# Antibody Fv replacements against ribosomal protein eS6

The target was eS6, a protein of the small ribosomal subunit from Methanothermobacter thermautotrophicus. Its site combined an N-terminal strand, the acidic stretch following it, and the C-terminal helix and tail.

Target sequence: MAFKVVISDKEKSVQMEVDPSESRGLIGLTIGDEFDGSIIGLSGYKLKITGGSDKNGFPMKKTVPGARRIRSLVSGGVGYKPRRDGERRRKTFRGNTISDDIVQINTVVIEKGEKPLEELLGADEE

Starting Fv: VH: QVQLVQSGAEVKKPGSSVKVSCKASGGTFRYIYIHWVRQAPGQGLEWIGRIFPLYDRTNYNQKFKGRATITADKSTSTAYMELSSLRSEDTAVYYCARATLRRRALLRYWGQGTLVTVSS VL: QIQLTQSPSSLSASVGDRVTITCSASSSILFLYWYQQKPGKAPKAWIYYASNLLSGVPSRFSGSGSGTDYTLTISSLQPEDFATYYCQQNWDYELTFGGGTKVEIK

Folding the sequences together gives this model.
């Protein structure tokens, strides 16, 4: 289950812990889906899923359906032997659908709530 | 500045209940977690449960489920922990502790503790 | 419920000694916290996420570990470090504490 949510708002990002019950409320959503921020305690906010990472550290890829892993060439080429400059590499990606193997979910603010995120989240770790 | 002030010491008989209060200041009470932790004399720390006052959402250590009730009064910024069916083993110092929504399990600030003595 | 086992349960060491305390989880965890408690006082948050020192914690303290095995190290023990140290985790809705390690200065 996801234990961390990263929230981006314009050029700033913050992260917060989440509980397993909150993460379960996000299972089945895909990259691009919006959800009510109250699910994770952010009353009045609306968030959109932009990505995440699985338990093995592989990033989610928007264009890959489901919860499986695939290996894909970066730079868009298929099967070509690049000659030097933009040398392509195979990278492992995880699909676009949240399931119990996702440990981090990346989001962006779509609608702001009444209070700023820093106020809701608190800043007492320093 | 963050401060948690707890109610005073109590002496209780077995079978009764106790309700300890924890008044929070220095922050927005609705958006903090209040945890309750106890410590029997000479023993370690034992988590009882927590509340998120915005939604009155509670979670309990399974050991205390059915006996512990954690509540919050948002108008007074005060959390309460009630423990029923007291036994001598419930003699302990009871602490409240505050966490943020950001790091809800980091018990950053603690109250002074409330000694509850259960004796016949 | 995840069990945290601290070792040793107590120790005595001299000023200047390097002290290492261990915390072992019954299954893999993600967030581990350390607390310092002096007699008659409430605990103080000391380290979060295994290795991050809270404000005011002396740099002689460090933490490390991942998965199931975690350590707290005091590089050069000082008289004010006499305390009991507790580890804590929060996986799966339930916070649990280790049994504590009492550090005594010789």
């Amino acid at each position: 289950m996801a234990f961390k949510v990263v929230i981006s708002d314009k050029e700033k990002s913050v992260q917060m812990e989440v509980d397993p019950s909150e993460s379960r409320g996000l299972i089945g959503l895909t990259i691009g889906d919006e959800f009510d921020g109250s699910i994770i305690g952010l009353s009045g906010y609306k968030l959109k899923i932009t990505g995440g990472s699985d338990k093995n550290g592989f990033p989610m890829k928007k264009t890959v359906p489901g919860a499986r892993r695939i290996r894909s060439l970066v730079s868009g080429g298929v099967g070509y032997k690049p000659r030097r400059d933009g040398e392509r590499r195979r990278k492992t990606f995880r699909g676009n659908t949240i399931s119990d193997d996702i440990v981090q979910i990346n989001t962006v603010v779509i609608e702001k709530g009444e209070k700023p995120l820093e106020e809701l989240l608190g800043a007492d770790e320093e | 500045q963050v401060q948690l002030v707890q109610s005073g010491a109590e002496v209780k008989k077995p079978g009764s209940s106790v309700k300890v209060s924890c008044k929070a200041s220095g922050g927005t009470f609705r958006y903090i977690y209040i945890h309750w932790v106890r410590q029997a004399p000479g023993q370690g720390l034992e988590w009882i449960g927590r509340i998120f006052p915005l939604y009155d959402r509670t979670n309990y250590n399974q050991k205390f489920k059915g006996r512990a009730t954690i509540t919050a009064d948002k108008s007074t910024s005060t959390a309460y922990m009630e423990l029923s069916s007291l036994r001598s083993e419930d003699t302990a110092v009871y602490y409240c502790a505050r966490a943020t929504l950001r790091r809800r399990a980091l018990l950053r600030y603690w109250g002074q503790g409330t000694l509850v003595t259960v004796s016949s | 419920q995840i069990q945290l086992t601290q070792s040793p349960s107590s120790l005595s060491a001299s000023v200047g000694d390097r002290v290492t305390i261990t915390c072992s989880a019954s299954s893999s965890i993600l967030f581990l916290y350390w607390y310092q408690q002096k007699p008659g006082k409430a605990p103080k948050a000391w380290i979060y996420y295994a290795s991050n020192l809270l404000s005011g914690v002396p740099s002689r303290f460090s933490g490390s570990g991942s998965g199931t095995d975690y350590t707290l190290t005091i590089s050069s023990l000082q008289p004010e470090d006499f305390a009991t140290y507790y580890c804590q985790q929060n996986w799966d809705y339930e916070l649990t504490f280790g049994g504590g390690t009492k550090v005594e200065i010789k």

Residues are numbered sequentially along each chain, without an antibody numbering scheme. All the structures, and every gain, loss or lack of change in binding, were computed rather than measured. Each round modified the parent, meaning the best design up to that point.

## Round 1: heavy-chain R104Q

Computed binding went down with R104Q in CDR-H3. The arginine had formed salt bridges with target Asp19 and Glu22. Glutamine still hydrogen-bonded to target Glu17 and reached the Asp19 backbone, but a neutral amide was probably a poor substitute for a positive charge beside these carboxylates.

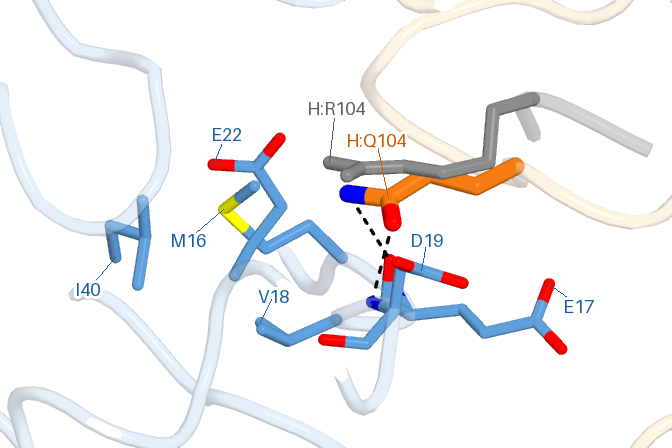
Heavy-chain R104Q, with the old side chain gray, the new one orange, and target residues including Glu17, Asp19 and Glu22 blue. Here and below, any dashes link polar atoms that lie close in one sampled model; the text goes by what most predictions agree on, which may be fewer bonds.

## Round 2: heavy-chain Y55T and light-chain Y33K

The predicted effect of heavy-chain Y55T with light-chain Y33K was probably negative. In CDR-H2, threonine gave up the tyrosine's faint contact with target Ser38, Gly41 and Ser43. In CDR-L1, lysine turned a hydrogen bond to target Glu17 into a salt bridge, while heavy-chain Arg104 lost its bridge to target Asp19. Neither replacement was tested alone.

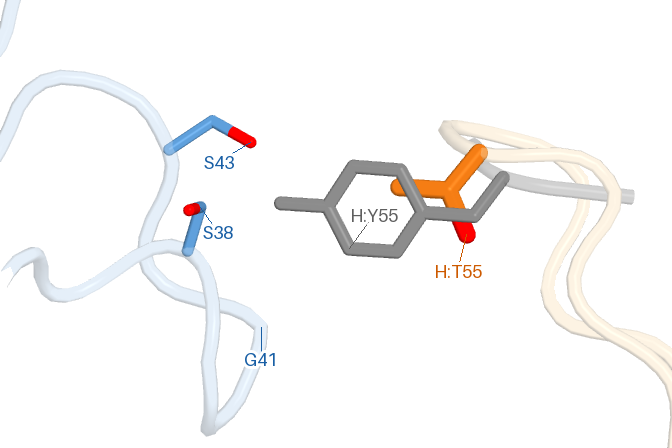
Heavy-chain Y55T beside target Ser38, Gly41 and Ser43.

## Round 3: heavy-chain R102P and R104Q

Predicted affinity decreased sharply when R102P accompanied R104Q in CDR-H3. The backbone of heavy-chain Arg102 had hydrogen-bonded to the backbones of target Glu17 and Leu121, whereas the variant could not be placed reliably. Since R104Q alone cost less, proline probably added damage, perhaps because it has no backbone NH to donate.

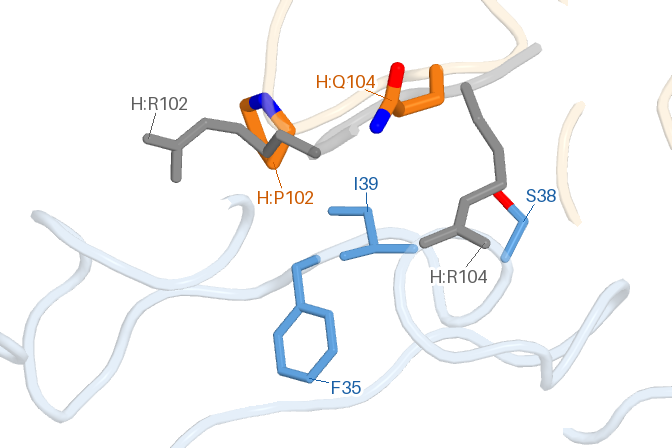
Heavy-chain R102P and R104Q near target Phe35, Ser38 and Ile39, with the parent overlaid on the new pose.

## Round 4: light-chain L30V and L54K

Together, L30V and L54K were predicted to be tolerated, with no clear gain, so the parent stayed. Valine in CDR-L1 rested against target Phe3 as leucine had. In CDR-L2, lysine lost only a marginal contact with target Glu125 and Glu126, and found no lasting partner despite their opposite charge.

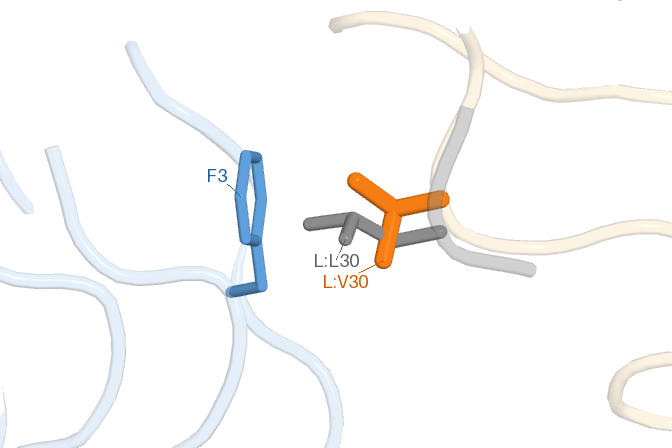
Light-chain L30V next to target Phe3.

## Round 5: heavy-chain Y31I

Y31I in CDR-H1 was computed to be unfavorable. Tyrosine had lain against target Lys115 and Leu120, while isoleucine reached only Leu120, and heavy-chain Arg30 now sat near the like charge of Lys115. The long aromatic side chain seemed better able to span this patch.

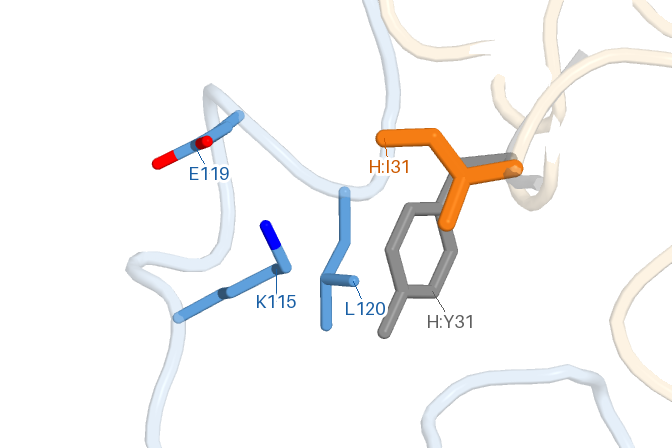
Heavy-chain Y31I with target Lys115, Glu119 and Leu120.

## Round 6: heavy-chain R102H

R102H was predicted to be severely damaging. Histidine preserved the backbone pairing with target Glu17 and Leu121 and added contacts with Gln15, Met16, Ala123 and Glu126, but lost the Glu118 salt bridge. Nearby, heavy-chain Thr100 lost its hydrogen bond to target Leu121, and heavy-chain Leu101 came off target Leu120. The ring may have unsettled the loop.

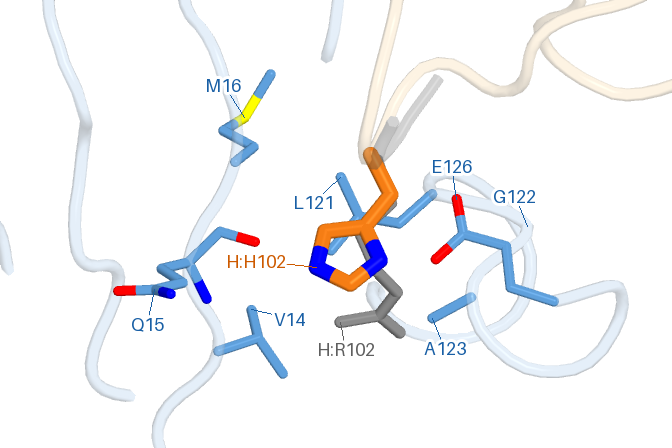
Heavy-chain R102H among target Gln15, Met16, Leu121 and Glu126.

## Round 7: heavy-chain R102L

With R102L, computed binding held about level, and the parent was retained. Leucine kept the same backbone pairing and nestled against target Met16, Leu121 and Ala123. It too lacked the Glu118 salt bridge, and heavy-chain Leu101 again left target Leu120, so those losses alone could hardly explain the histidine result. Shape appeared to matter more than charge here.

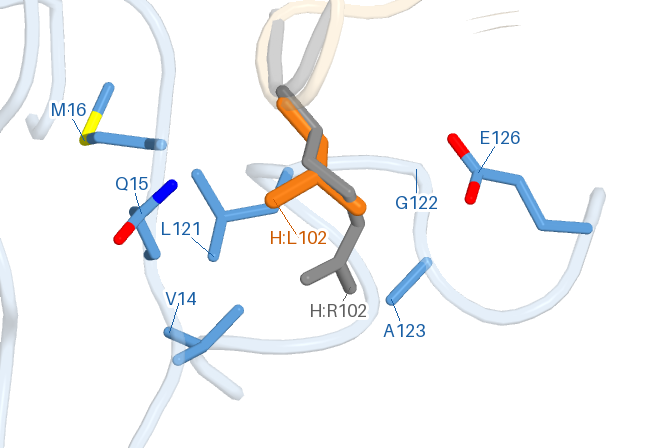
Heavy-chain R102L among target Met16, Leu121 and Ala123.

## Round 8: heavy-chain L101P and R102A

Combining L101P and R102A had a negative predicted effect. Heavy-chain Leu101 had covered target Met16, Gly41, Leu120 and Leu121, of which proline touched only Leu121. Alanine kept the backbone pairing with target Glu17 but not with Leu121. Thinner hydrophobic packing was a plausible cause, though the blame could not be divided.

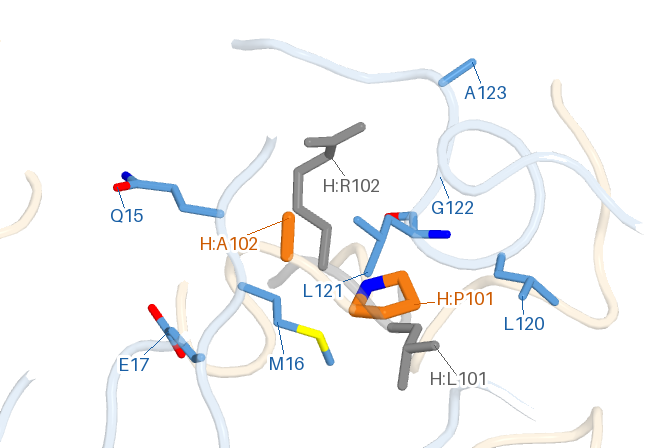
Heavy-chain L101P and R102A with target Met16, Glu17, Leu120 and Leu121.

## Round 9: light-chain D92V

Predicted affinity probably decreased with D92V in CDR-L3. Aspartate had only grazed target Pro20 and Arg24, and valine merely brushed Met1. Any cost may have been indirect, since light-chain Leu30 and Phe31 lost their packing against target Phe3.

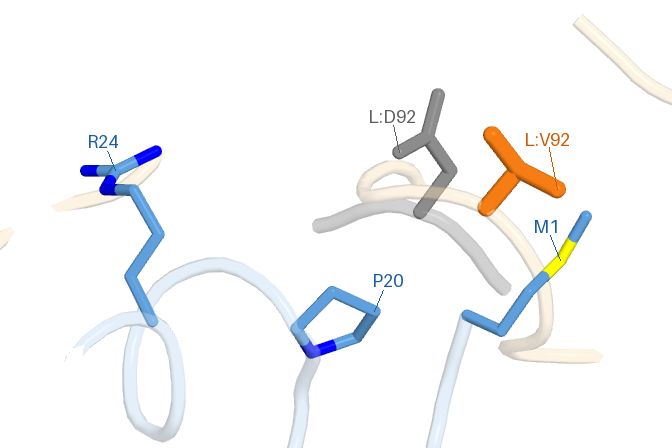
Light-chain D92V near target Met1, Pro20 and Arg24.

## Round 10: heavy-chain F52H

Computed binding went down steeply with F52H in CDR-H2. Phenylalanine had made only glancing contact with target Gly41, and the histidine variant had no dependable binding geometry. The contacts did not explain so large a loss, although a more polar ring might have supported the surrounding loops less well.

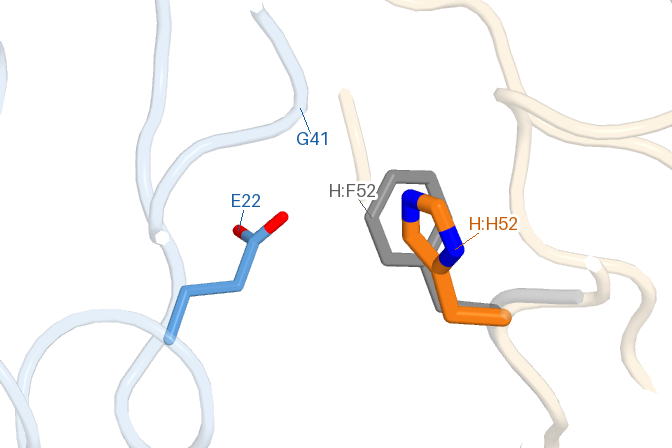
Heavy-chain F52H near target Glu22 and Gly41, with the parent overlaid on the new pose.

## Round 11: heavy-chain R50K

R50K in CDR-H2 was computed to be unfavorable, with some doubt. Lysine maintained the salt bridge to target Asp19, but heavy-chain Arg104 lost its own bridge to that residue. Arginine's broad guanidinium group may have organized this charged cluster better than lysine's amine.

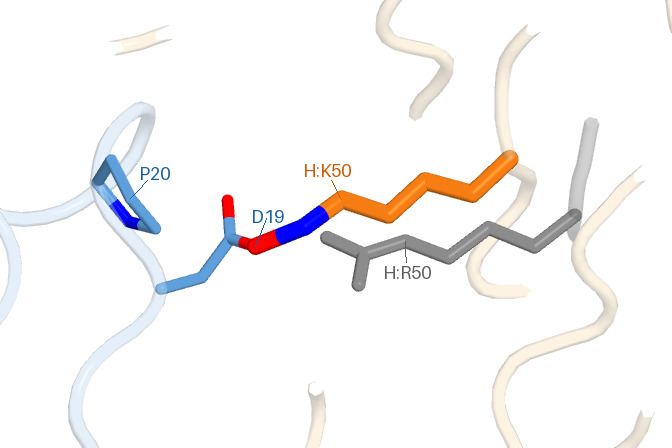
Heavy-chain R50K beside target Asp19 and Pro20.

## Round 12: heavy-chain R57W and light-chain Y49H

Heavy-chain R57W plus light-chain Y49H had a strongly negative predicted effect. In the parent, the CDR-H2 arginine formed a salt bridge with target Glu22, and the CDR-L2 tyrosine lay against and hydrogen-bonded to target Glu17. The variant's placement was too uncertain to read contacts from, and either replacement, or both, could have been responsible.

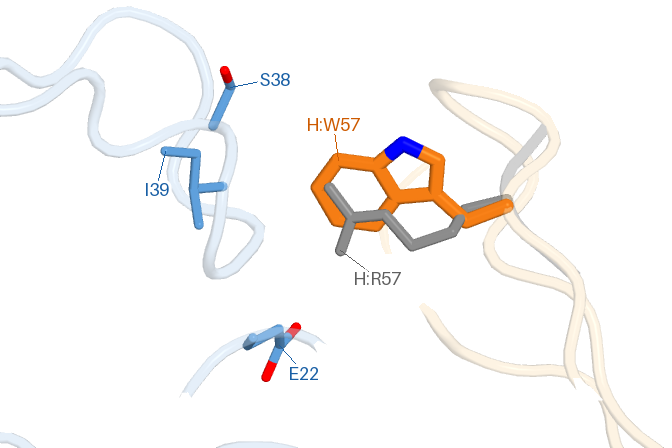
Heavy-chain R57W near target Glu22, Ser38 and Ile39, with the parent overlaid on the new pose.

## Round 13: heavy-chain R102Y

R102Y brought a large decrease in predicted affinity. No trustworthy pose emerged to compare with arginine's position between target Glu17 and Leu121. Taken with the histidine and leucine results, this suggested that the space between strand and helix suited flexible or aliphatic side chains better than aromatic rings.

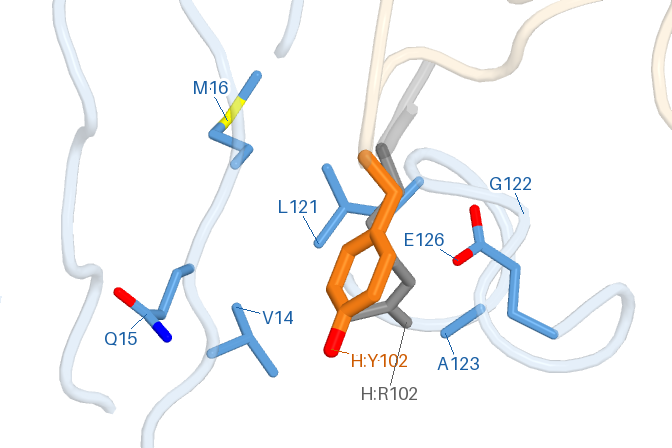
Heavy-chain R102Y with target Gln15, Met16, Leu121 and Gly122.

## Round 14: heavy-chain R104Q and light-chain L54A

Pairing heavy-chain R104Q with light-chain L54A was predicted to be damaging. Glutamine again bonded to the backbones of target Glu17 and Asp19 without replacing the salt bridges, and alanine lost leucine's slight contact with the target's tail. The result resembled R104Q alone, with no sign of rescue.

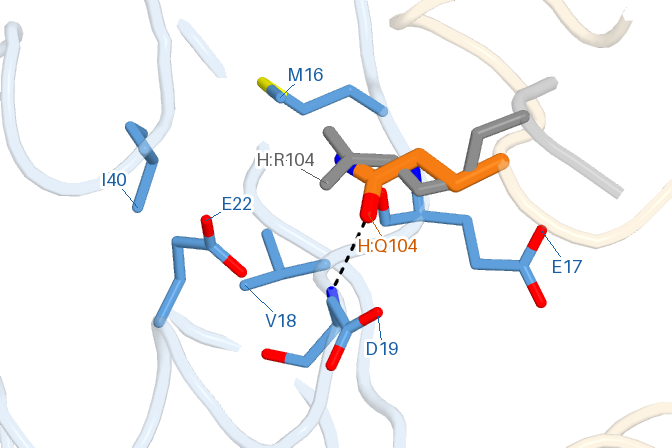
Heavy-chain R104Q facing target Glu17, Val18, Asp19 and Glu22.

## Round 15: heavy-chain Y33F

Computed binding went up with Y33F in CDR-H1, and this design became the parent. Tyrosine had skimmed target Asp19 and Glu22, while phenylalanine skimmed only Asp19. No new contact accounted for the gain. Possibly the hydroxyl had been partly shielded from water without a steady hydrogen bond in return.

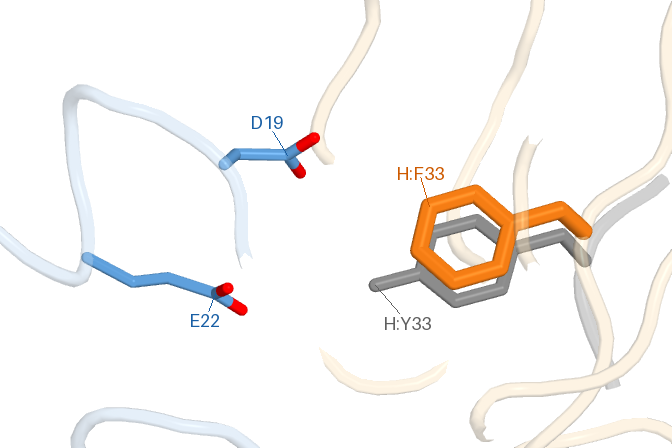
Heavy-chain Y33F beside target Asp19 and Glu22.

## Round 16: heavy-chain T100N and light-chain N90H

Heavy-chain T100N with light-chain N90H was predicted to be advantageous, and both were carried forward. In CDR-H3, asparagine traded threonine's hydrogen bond to the target Leu121 backbone for one to Glu125, while packing against Leu121 and Gly122. In CDR-L3, histidine hydrogen-bonded to target Glu17 from a position that had made no stable contact.

Elsewhere, heavy-chain Phe52 and Tyr55 settled against target Gly41 and Ser38, respectively, and the backbones of heavy-chain Arg104 and Ala105 lost hydrogen bonds to target Glu17. Both new side chains could donate hydrogen bonds to carboxylates, which may have helped, but their contributions were not separated.

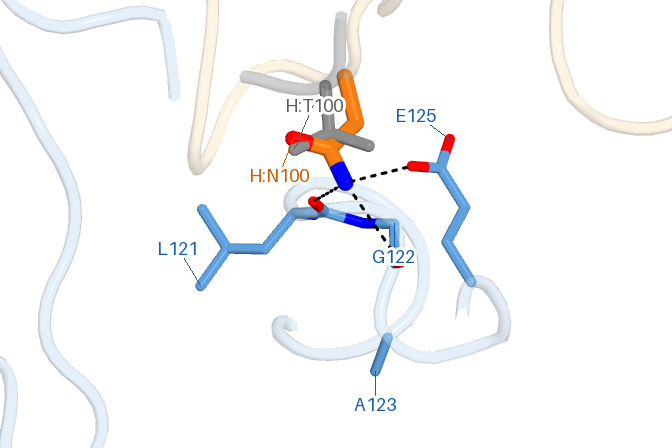
Heavy-chain T100N with target Leu121, Gly122 and Glu125.

## Round 17: heavy-chain F33Y and R57K

The predicted effect of F33Y with R57K was roughly neutral, and neither was kept. The restored tyrosine lay at the fringe of target Asp19 and Glu22, and lysine lost arginine's salt bridge to Glu22. New bridges from heavy-chain Arg103 and Arg108 to target Glu125 and Glu126 may have compensated.

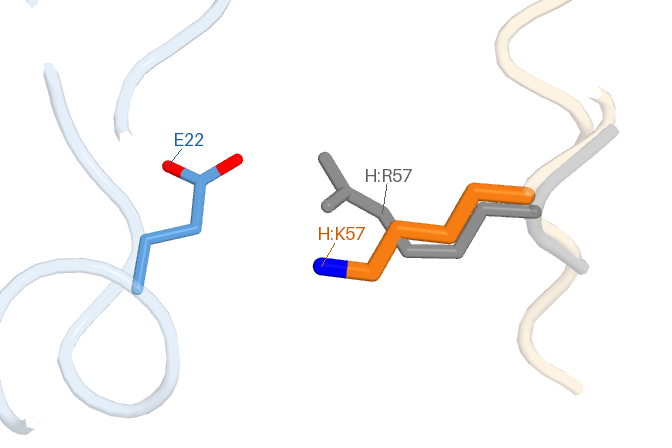
Heavy-chain R57K next to target Glu22.

## Round 18: light-chain I29V and L30V

Predicted affinity increased slightly with I29V and L30V in CDR-L1, giving a new parent. Light-chain position 29 had no lasting target contact before or after, and position 30 stayed against target Phe3. Light-chain Trp91 regained its packing on Phe3, and heavy-chain Tyr109 hydrogen-bonded to the target Glu125 backbone. The smaller side chains may have let the Fv seat a little better, though neither was tested alone.

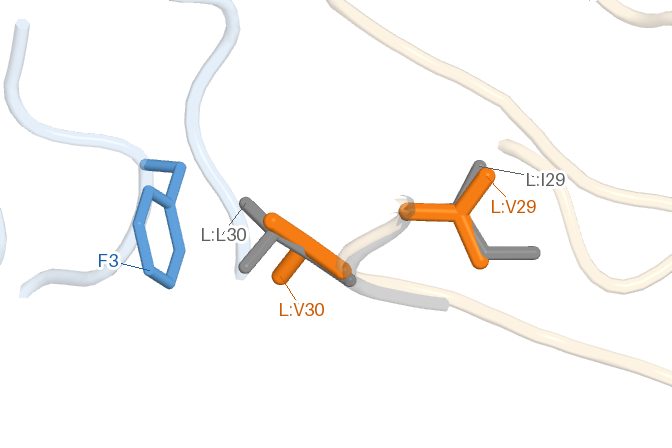
Light-chain I29V and L30V near target Phe3.

## Round 19: heavy-chain L101I and light-chain V30W

Heavy-chain L101I with light-chain V30W was computed to be highly unfavorable. Isoleucine held on to target Gly41 and Leu121 but lost Met16 and Leu120. Tryptophan kept target Phe3 and extended to Val103, while heavy-chain Phe52 and Tyr55 came away from target Gly41 and Ser38. Branching near the backbone, the bulky indole, or both may have disturbed the fit.

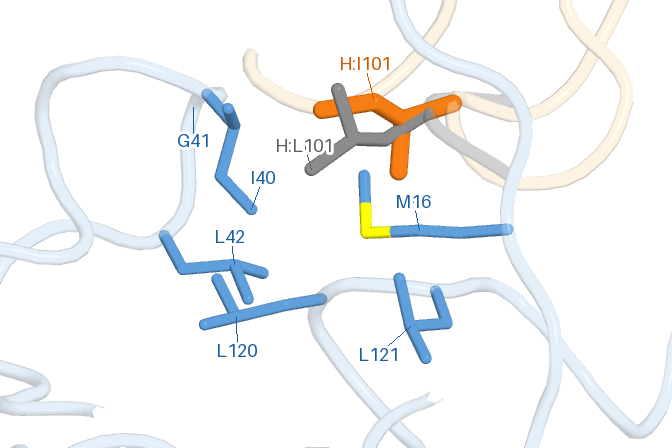
Heavy-chain L101I among target Met16, Gly41, Leu120 and Leu121.

## Heavy-chain Y33F and T100N with light-chain I29V, L30V and N90H

The best design came from round 18 and carried these five replacements. Its predicted binding was far better than that of the starting Fv.

Final Fv: VH: QVQLVQSGAEVKKPGSSVKVSCKASGGTFRYIFIHWVRQAPGQGLEWIGRIFPLYDRTNYNQKFKGRATITADKSTSTAYMELSSLRSEDTAVYYCARANLRRRALLRYWGQGTLVTVSS VL: QIQLTQSPSSLSASVGDRVTITCSASSSVVFLYWYQQKPGKAPKAWIYYASNLLSGVPSRFSGSGSGTDYTLTISSLQPEDFATYYCQQHWDYELTFGGGTKVEIK

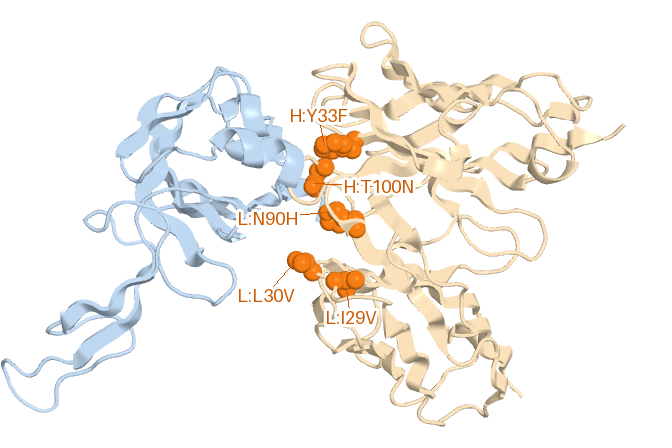
The whole final complex, with the target pale blue, the Fv pale orange and the replaced side chains as orange spheres.

## What this target wanted from a binder

The predictions favored a CDR-H3 that linked the target's strand to its C-terminal helix. Heavy-chain Leu101 covered the hydrophobic patch of target Met16, Leu120 and Leu121, and heavy-chain position 102 paired with the target backbone, accepting arginine or leucine. Heavy-chain Tyr31 and Phe52 were preferred to the alternatives tried.

Around target Asp19 and Glu22, the models favored arginine at heavy-chain 104 and probably at 50, with phenylalanine at 33. The case for heavy-chain Arg57 was less clear. Target Glu17 was served by hydrogen bonds from light-chain Tyr33, Tyr49 and His90, the last introduced together with heavy-chain Asn100. Target Phe3 sat against hydrophobic light-chain Val30, Phe31 and Trp91.

The predictions argued against aromatic rings or proline at heavy-chain 102, glutamine at 104, histidine at 52 and isoleucine at 31. On the weaker evidence of paired replacements, they also discouraged reshaping heavy-chain Leu101, putting tryptophan at heavy-chain 57 or light-chain 30, and replacing the light-chain tyrosines that held target Glu17.